# A minibinder for an NTF2-family protein from Kineosporia

The target, a nuclear transport factor 2 family protein from Kineosporia (possibly one domain of it): MTTDLTTDHTTTLTALEARIQRLEDRAAIVDVVISYAAAIDRRDWDTWSSLFTDQVHVDFSEAGLPAADFPREQFVGFARQGLDPWPATQHLSPNHQVVIDGDEAVCYSSMYAQHHTEQGDYVMRGSYDNHLVRTANGWKIARLVQHVSWLEGDPRMATSS

The starting design, a 65-residue minibinder with three helices: MTPEERKRELEEAAEEIREAAKKEGYPPEQWKNIASAALIGIPPGTSREEWQRRAEIILKYGISV

The site was a largely hydrophobic pocket lined by target Phe60, Phe75, Phe78 and Tyr128. Its rim included the target's Glu62–Pro66 stretch, Gln81, Pro85 and the tail from Pro155 to Ser160. The binder laid helices 2 and 3 against this rim and put its last residue, Val65, inside. All structures and binding effects described here were computed, not measured.

A script chose the substitutions, making each mutant from the baseline, the best design up to that point.

## Helices 2 and 3 at the pocket's edge

The first mutant combined Glu29Tyr, Arg54Lys and Tyr61Glu. Binder Glu29 had touched target Ser160, and Arg54 target Pro66. Tyr61 had lain against target Ala63, Met124, Val148 and Leu151, with a backbone hydrogen bond to Tyr122. The combination was predicted to strongly disfavor complex formation, and no reliable pose emerged. A carboxylate may sit poorly on that hydrophobic patch near target Glu62, although the other substitutions could have contributed.

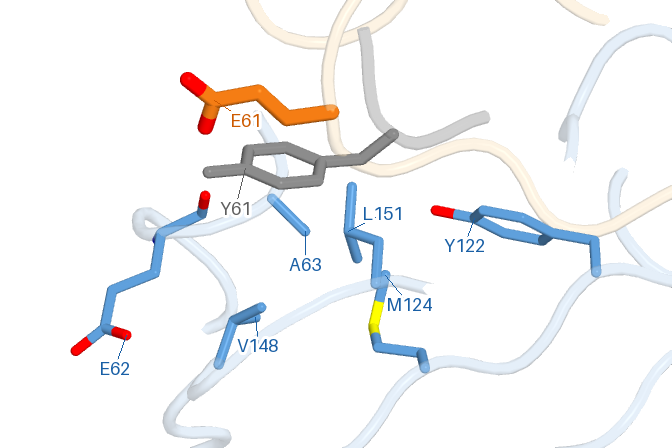
Tyr61Glu overlaid on the baseline pose near target Glu62, Ala63, Met124 and Leu151, with the old side chain gray, the new one orange and the target blue. In every panel, a dashed line is a polar contact in that particular model; only those that persist from model to model count as bonds in the text.

Gly41Met and Tyr61Lys paired a different replacement for that tyrosine with one in helix 2, where binder Gly41 had only grazed target Gln74. Set against the baseline, this mutant showed superior predicted binding and replaced it. Met41 reached target Val58, Leu65, Phe70, Phe75 and Phe78. Lys61 kept the contacts with target Ala63 and Tyr122 and hydrogen-bonded to the Glu62 backbone. Filling a hydrophobic hollow with methionine was an appealing explanation, but neither substitution was tested alone.

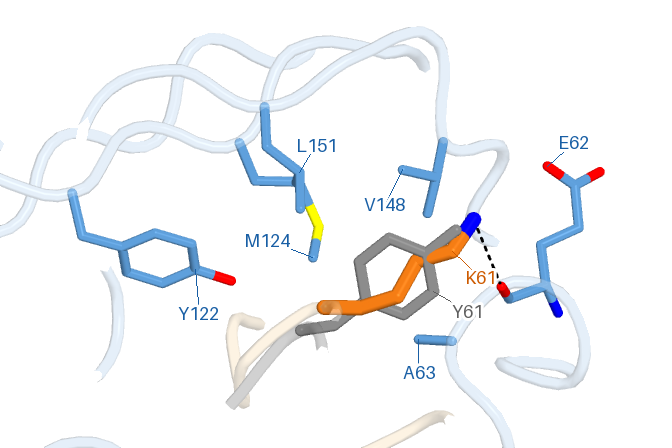
Tyr61Lys near target Glu62, Ala63, Tyr122 and Met124.

## The turn after helix 3

Leu59Phe and Gly62Ala enlarged two binder residues that had brushed target Pro155; Gly62 also lay near target Tyr122 and Met124. Against the baseline, the pair likely lost heavily on binding. The complex could not be placed with confidence, which suggested that at least one position could not accept extra bulk.

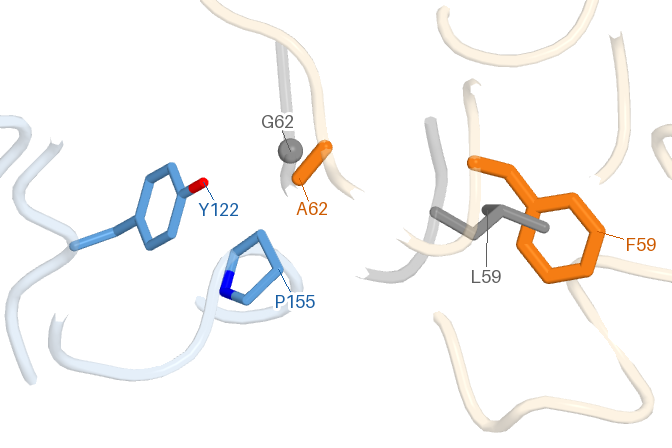
Gly62Ala and Leu59Phe beside target Tyr122 and Pro155.

Next came Gly25Asp, Gln30Leu, Arg54Leu and Gly62Tyr. Both glycines had only skimmed the target, whereas binder Gln30 had hydrogen-bonded to the backbone of target Arg156 and Ala158, and Arg54 to that of Gly64. Introduced together, they produced a large loss in predicted binding, with no credible pose. Leucine side chains cannot make those bonds, and two flexible glycines had gone, leaving several possible causes.

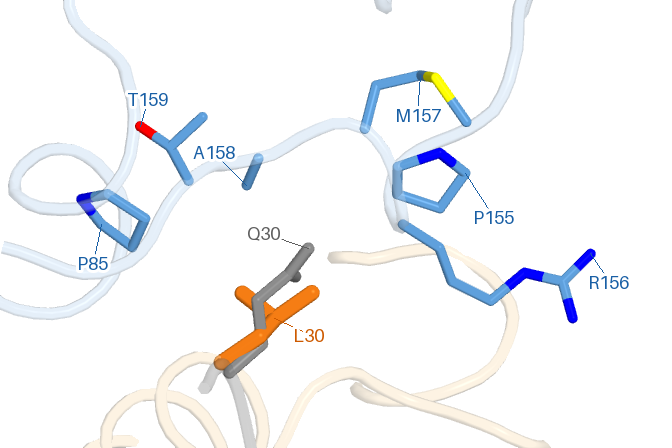
Gln30Leu near target Pro85, Arg156 and Ala158.

Gly62Trp was then evaluated alone, at the same light contact with target Tyr122, Met124 and Pro155. The result was predicted to be a far looser binder, again without a dependable pose. Alanine, tyrosine and tryptophan had now all accompanied large losses here, though only tryptophan was isolated. The turn probably had little room for a side chain, or needed backbone angles that glycine adopts most easily.

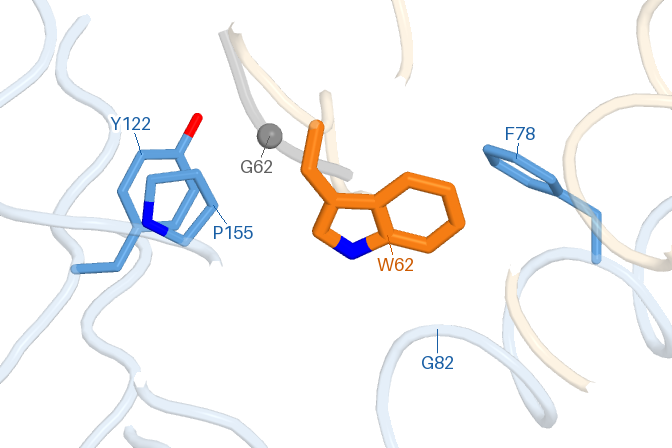
Gly62Trp among target Phe78, Gly82, Tyr122 and Pro155.

## Helix 2 and the target's tail

Gln30Asn, Ala37Ser, Ile58Phe and Ser64Thr were spread across the interface. Binder Gln30 had bonded to the target's tail, Ala37 had rested on target Phe78, Ile58 on Gly64 and Leu65, and Ser64 had met His115, Met124 and Gln146. The modelled interface was about as good as that of the baseline, which stayed. Asn30 kept the bond to target Ala158, Thr64 preserved serine's contacts, Phe58 still touched target Leu65, and Ser37 made only glancing contact. Largely conserved chemistry may explain the tie.

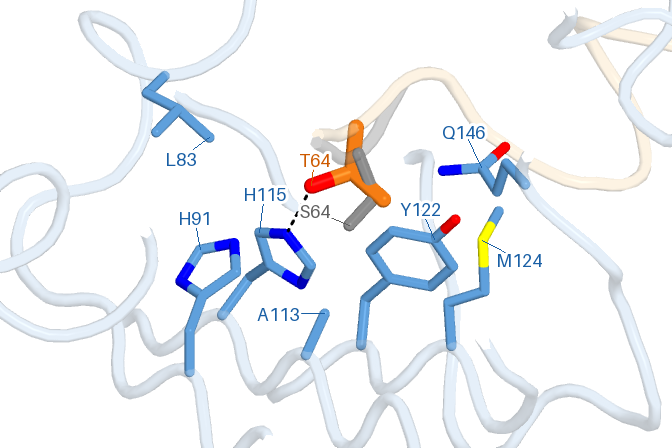
Ser64Thr near target His115, Met124 and Gln146.

Gln30Met, Asn33Leu and Lys61Asp altered three hydrogen-bonding residues, which had engaged the target backbone at the tail, Gln81 and Glu62, respectively. Together they likely disfavored complex formation severely, and no trustworthy pose was found. Both mutants with an acid at binder position 61 had now fared badly, consistent with repulsion from target Glu62, but the two lost amides were also suspects.

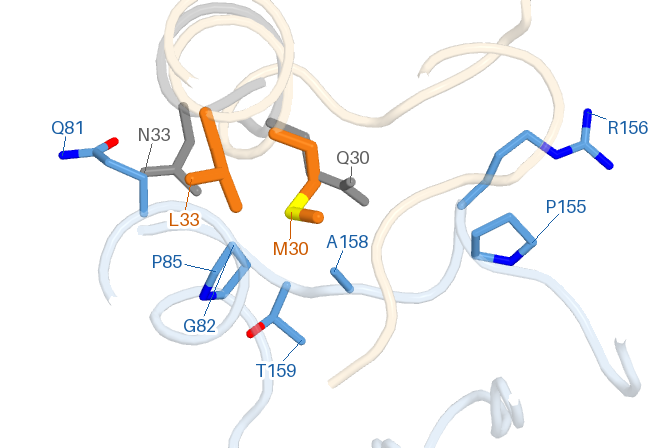
Asn33Leu and Gln30Met overlaid on the baseline pose near target Gln81, Pro85, Arg156 and Ala158.

Glu29Gln exchanged an acid for an amide where the binder had touched target Ser160. Its predicted binding proved superior, and it became the baseline. Gln29 hydrogen-bonded to the backbone of target Ala158 and lay against Thr159, while binder Gln30 moved its bonding to the Pro155 backbone. An amide can donate a hydrogen bond to a carbonyl, as a carboxylate cannot, which plausibly accounted for the gain.

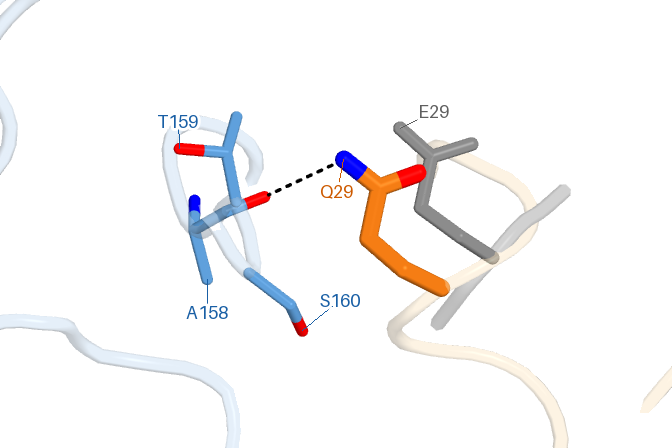
Glu29Gln beside target Ala158, Thr159 and Ser160.

Gln30Ala trimmed the neighboring side chain, which had touched target Pro85 and Ala158 as well as bonding to Pro155. It likely tied with the baseline on binding and was not kept. Ala30 scarcely reached target Ala158, while binder Asn33 picked up a hydrogen bond to target Asp84. Gln30's bond was apparently dispensable, perhaps because exposed polar groups are satisfied nearly as well by water.

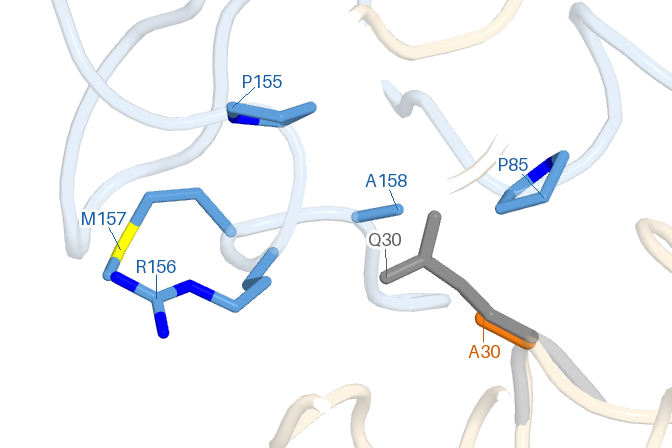
Gln30Ala near target Pro85, Pro155 and Ala158.

## Helix 1 and the outer rim

Glu9Ala and Glu15Arg in helix 1, with Gln52Met in helix 3, changed residues that had no lasting contact with the target. They produced no net change in predicted binding, and the baseline stood. The replacements stayed clear of the target too, the simplest explanation for the result.

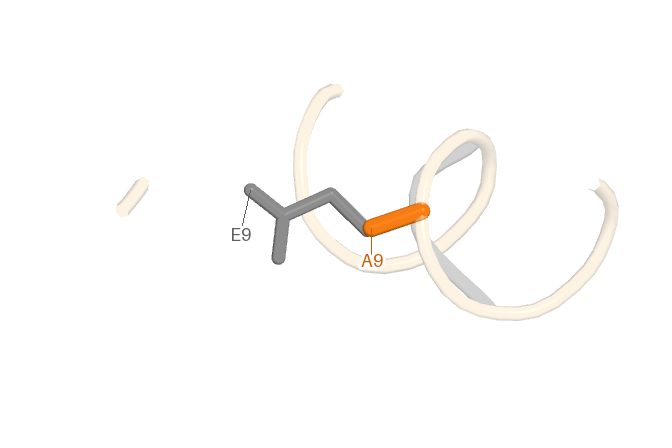
Glu9Ala, with no target residue close enough to draw.

Glu15Arg reappeared with Glu24Met and Ala38Ile. Of the old residues, only binder Glu24 had engaged the target, through a backbone hydrogen bond to Arg156. This mutant was predicted to be a tighter binder, and all three substitutions were carried forward. Met24 kept the same bond, Arg15 and Ile38 made no steady contact, and binder Lys61 gained packing against target Ala63. These contacts did little to explain the improvement.

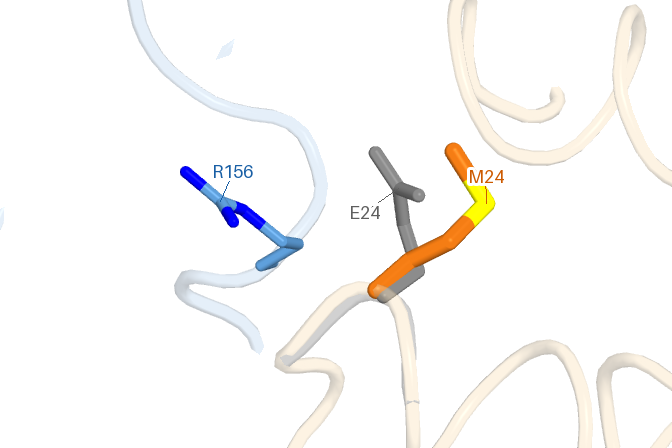
Glu24Met beside target Arg156.

Glu19Arg, Gln30Ala and Lys60Arg followed. Binder Glu19 had been clear of the target, Gln30 had retained its contacts with target Pro85 and the tail, and Lys60 had grazed Leu151 and Pro155. The computed interface was roughly equal to the baseline's, so none was adopted. Ala30 touched target Pro85, Arg60 only brushed Pro155, and Arg19 made no contact. Position 30 again seemed to manage without a hydrogen bond.

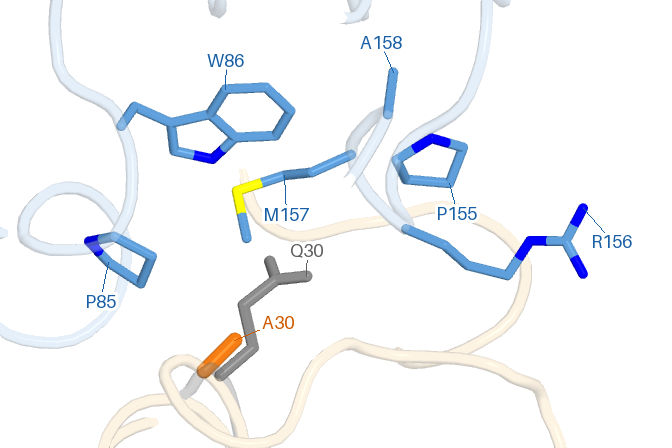
Gln30Ala near target Pro85, Trp86, Pro155 and Ala158.

Ser36Ala removed a hydroxyl from a helix 2 residue resting against target Gln81. It likely left complex formation unaffected, and the baseline was retained. Ala36 made the same contact, suggesting that a small side chain sufficed there.

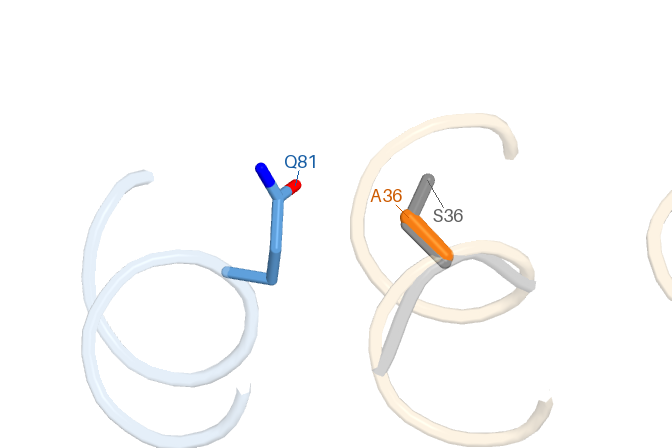
Ser36Ala beside target Gln81.

## The hydrophobic pocket and its surroundings

Gln29Glu, Asn33Gln, Met41Ser and Val65Leu ran from rim to pocket. Binder Gln29 had touched target Thr159 and Ser160, Asn33 had bonded to Gln81, Met41 had filled its hollow, and Val65 had sat among target Ile40, Phe60, Phe78, Ala79 and Leu83. Predicted binding was far inferior to the baseline's. Glu29 lost hold of the tail and Ser41 no longer reached target Val58, Phe70 or Phe75, whereas binder Gln33 and Leu65 preserved their predecessors' partners. Emptying the hollow and restoring the acid seemed the likeliest causes, though neither was isolated here.

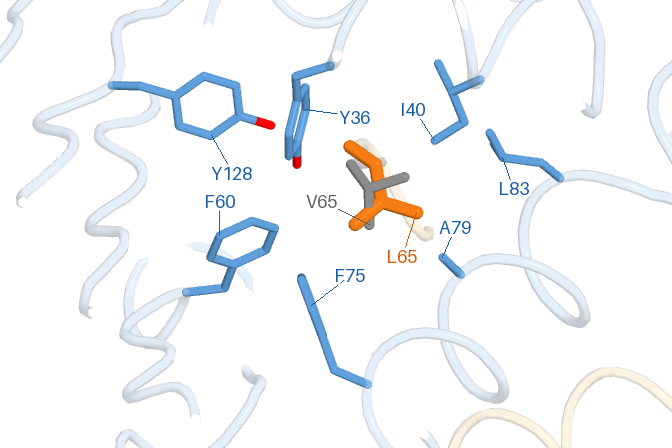
Val65Leu among target Tyr36, Ile40, Phe60, Phe75 and Tyr128.

Gln30Ala and Ser36Ala were next joined by Trp51Arg and Ile58Val. The first two positions had faced the target's tail and Gln81, Trp51 had made no steady contact, and Ile58 had lain on target Gly64 and Leu65. The set likely won on binding and became the baseline. Ala30 touched target Ala158, Ala36 and Val58 kept their partners, and Arg51 stayed clear. Elsewhere, binder Ala37 gained target Gln81, Ile42 gained Pro66, and Val65 exchanged Phe60 and Leu83 for Trp48. Smaller side chains may have let the binder settle differently, but each alanine alone had been neutral, and no single substitution could be credited.

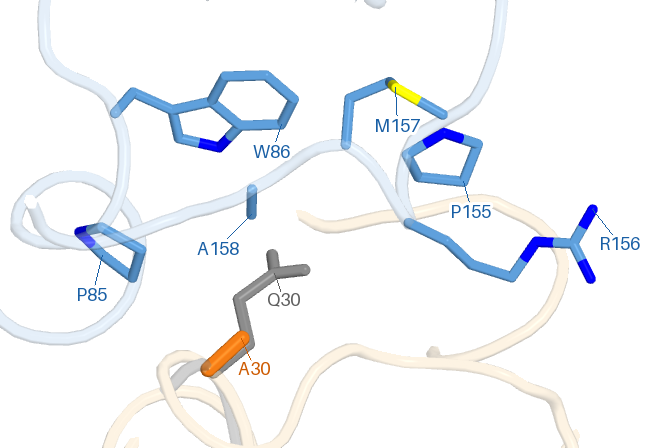
Gln30Ala near target Pro85, Pro155, Arg156 and Ala158.

Asn33Tyr, Ile38Tyr and Ile63Trp added three aromatic side chains. Binder Asn33 had bonded to target Gln81 and touched Pro85, Ile38 had grazed target Leu65, and Ile63 had packed against Phe78. The substitutions produced a large predicted loss in binding. Tyr33 gave up the hydrogen bond, while Tyr38 remained marginal. Trp63 added contacts with target Leu65, Gly82 and Tyr122, but binder Met41 lost target Val58 and Phe75. The extra bulk may have shifted the methionine partly out of its hollow.

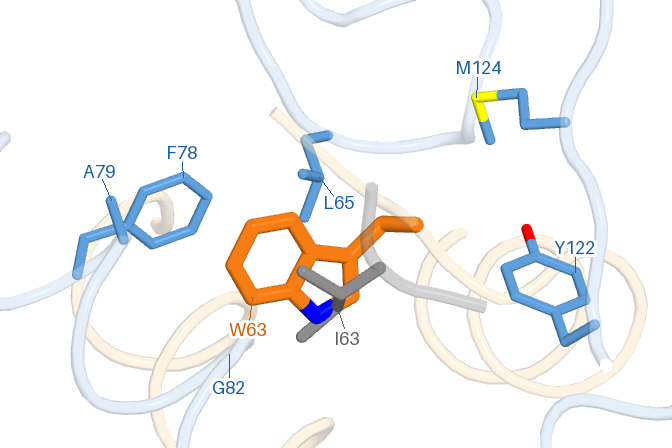
Ile63Trp among target Leu65, Phe78, Gly82 and Tyr122.

Leu59Glu and Val65Ile were evaluated together. Binder Leu59 had brushed target Pro155, and Val65 had occupied the pocket beside target Ile40, Trp48, Phe78 and Ala79, its backbone bonded to Tyr128. The mutant was predicted to bind much more loosely. Ile65 added contacts with target Tyr36, Phe60 and Leu83, and Glu59 still barely met Pro155, yet binder Tyr26, Ala30 and Asn33 all lost rim interactions. A larger terminal residue may have displaced the binder, or the acid may have unsettled helix 3.

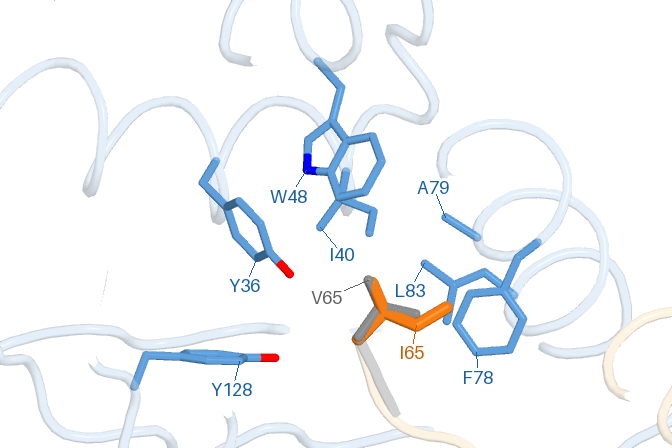
Val65Ile among target Tyr36, Trp48, Phe78, Leu83 and Tyr128.

Lys22Glu, Met24Tyr and Ile42Leu concerned the periphery. Binder Lys22 had been clear of the target, Met24 had bonded through its backbone to target Arg156, and Ile42 had touched Pro66. The modelled interface was about level with the baseline's, and the substitutions were set aside. Glu22 made no contact and Tyr24 kept the backbone bond, which needs no particular side chain. Leu42 left target Pro66 as binder Met41 picked it up, perhaps compensating.

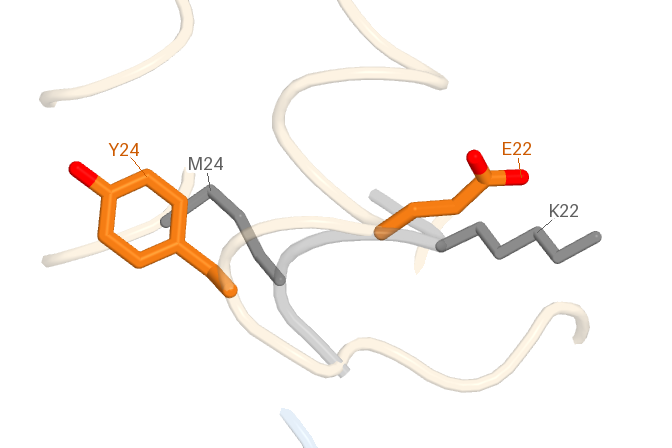
Met24Tyr and Lys22Glu, with no target residue close enough to draw.

## The interface as a whole

The best design carried Glu15Arg, Glu24Met, Glu29Gln, Gln30Ala, Ser36Ala, Ala38Ile, Gly41Met, Trp51Arg, Ile58Val and Tyr61Lys. It had a confidently modelled interface and far better predicted binding than the starting design.

Its sequence: MTPEERKRELEEAAREIREAAKKMGYPPQAWKNIAAAILIMIPPGTSREERQRRAEIVLKKGISV

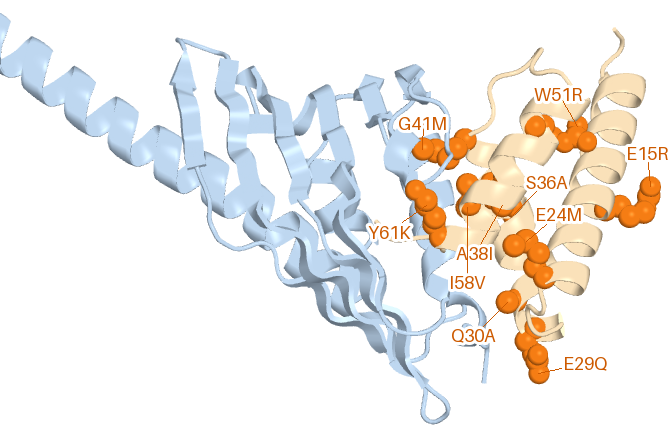
The final complex, with the target pale blue, the binder pale orange and the side chains that differ from the start as orange spheres.

The predictions favored two hydrophobic anchors on the binder: Met41 in the hollow formed by target Val58, Leu65, Phe70, Phe75 and Phe78, and a compact Val65 in the pocket, its backbone bonded to target Tyr128. Binder Ala37, Ile40 and Ile63 covered target Phe78 between them.

Around this core, they favored hydrogen-bonding side chains on the binder: Asn33 toward target Gln81, and Arg54 and Lys61 toward the target backbone at Gly64 and Glu62. Glutamine was preferred to glutamate at binder position 29, although its tail contact did not persist in the final model. Alanine sufficed at 30 and 36.

The clearest thing to avoid was bulk in place of binder Gly62. Acids at 59 or 61, serine at 41, tryptophan at 63 and larger residues at 65 also accompanied large predicted losses, but only in combinations, so those warnings were less certain. Extra contacts at one position were no assurance of better predicted binding when the rest of the interface loosened.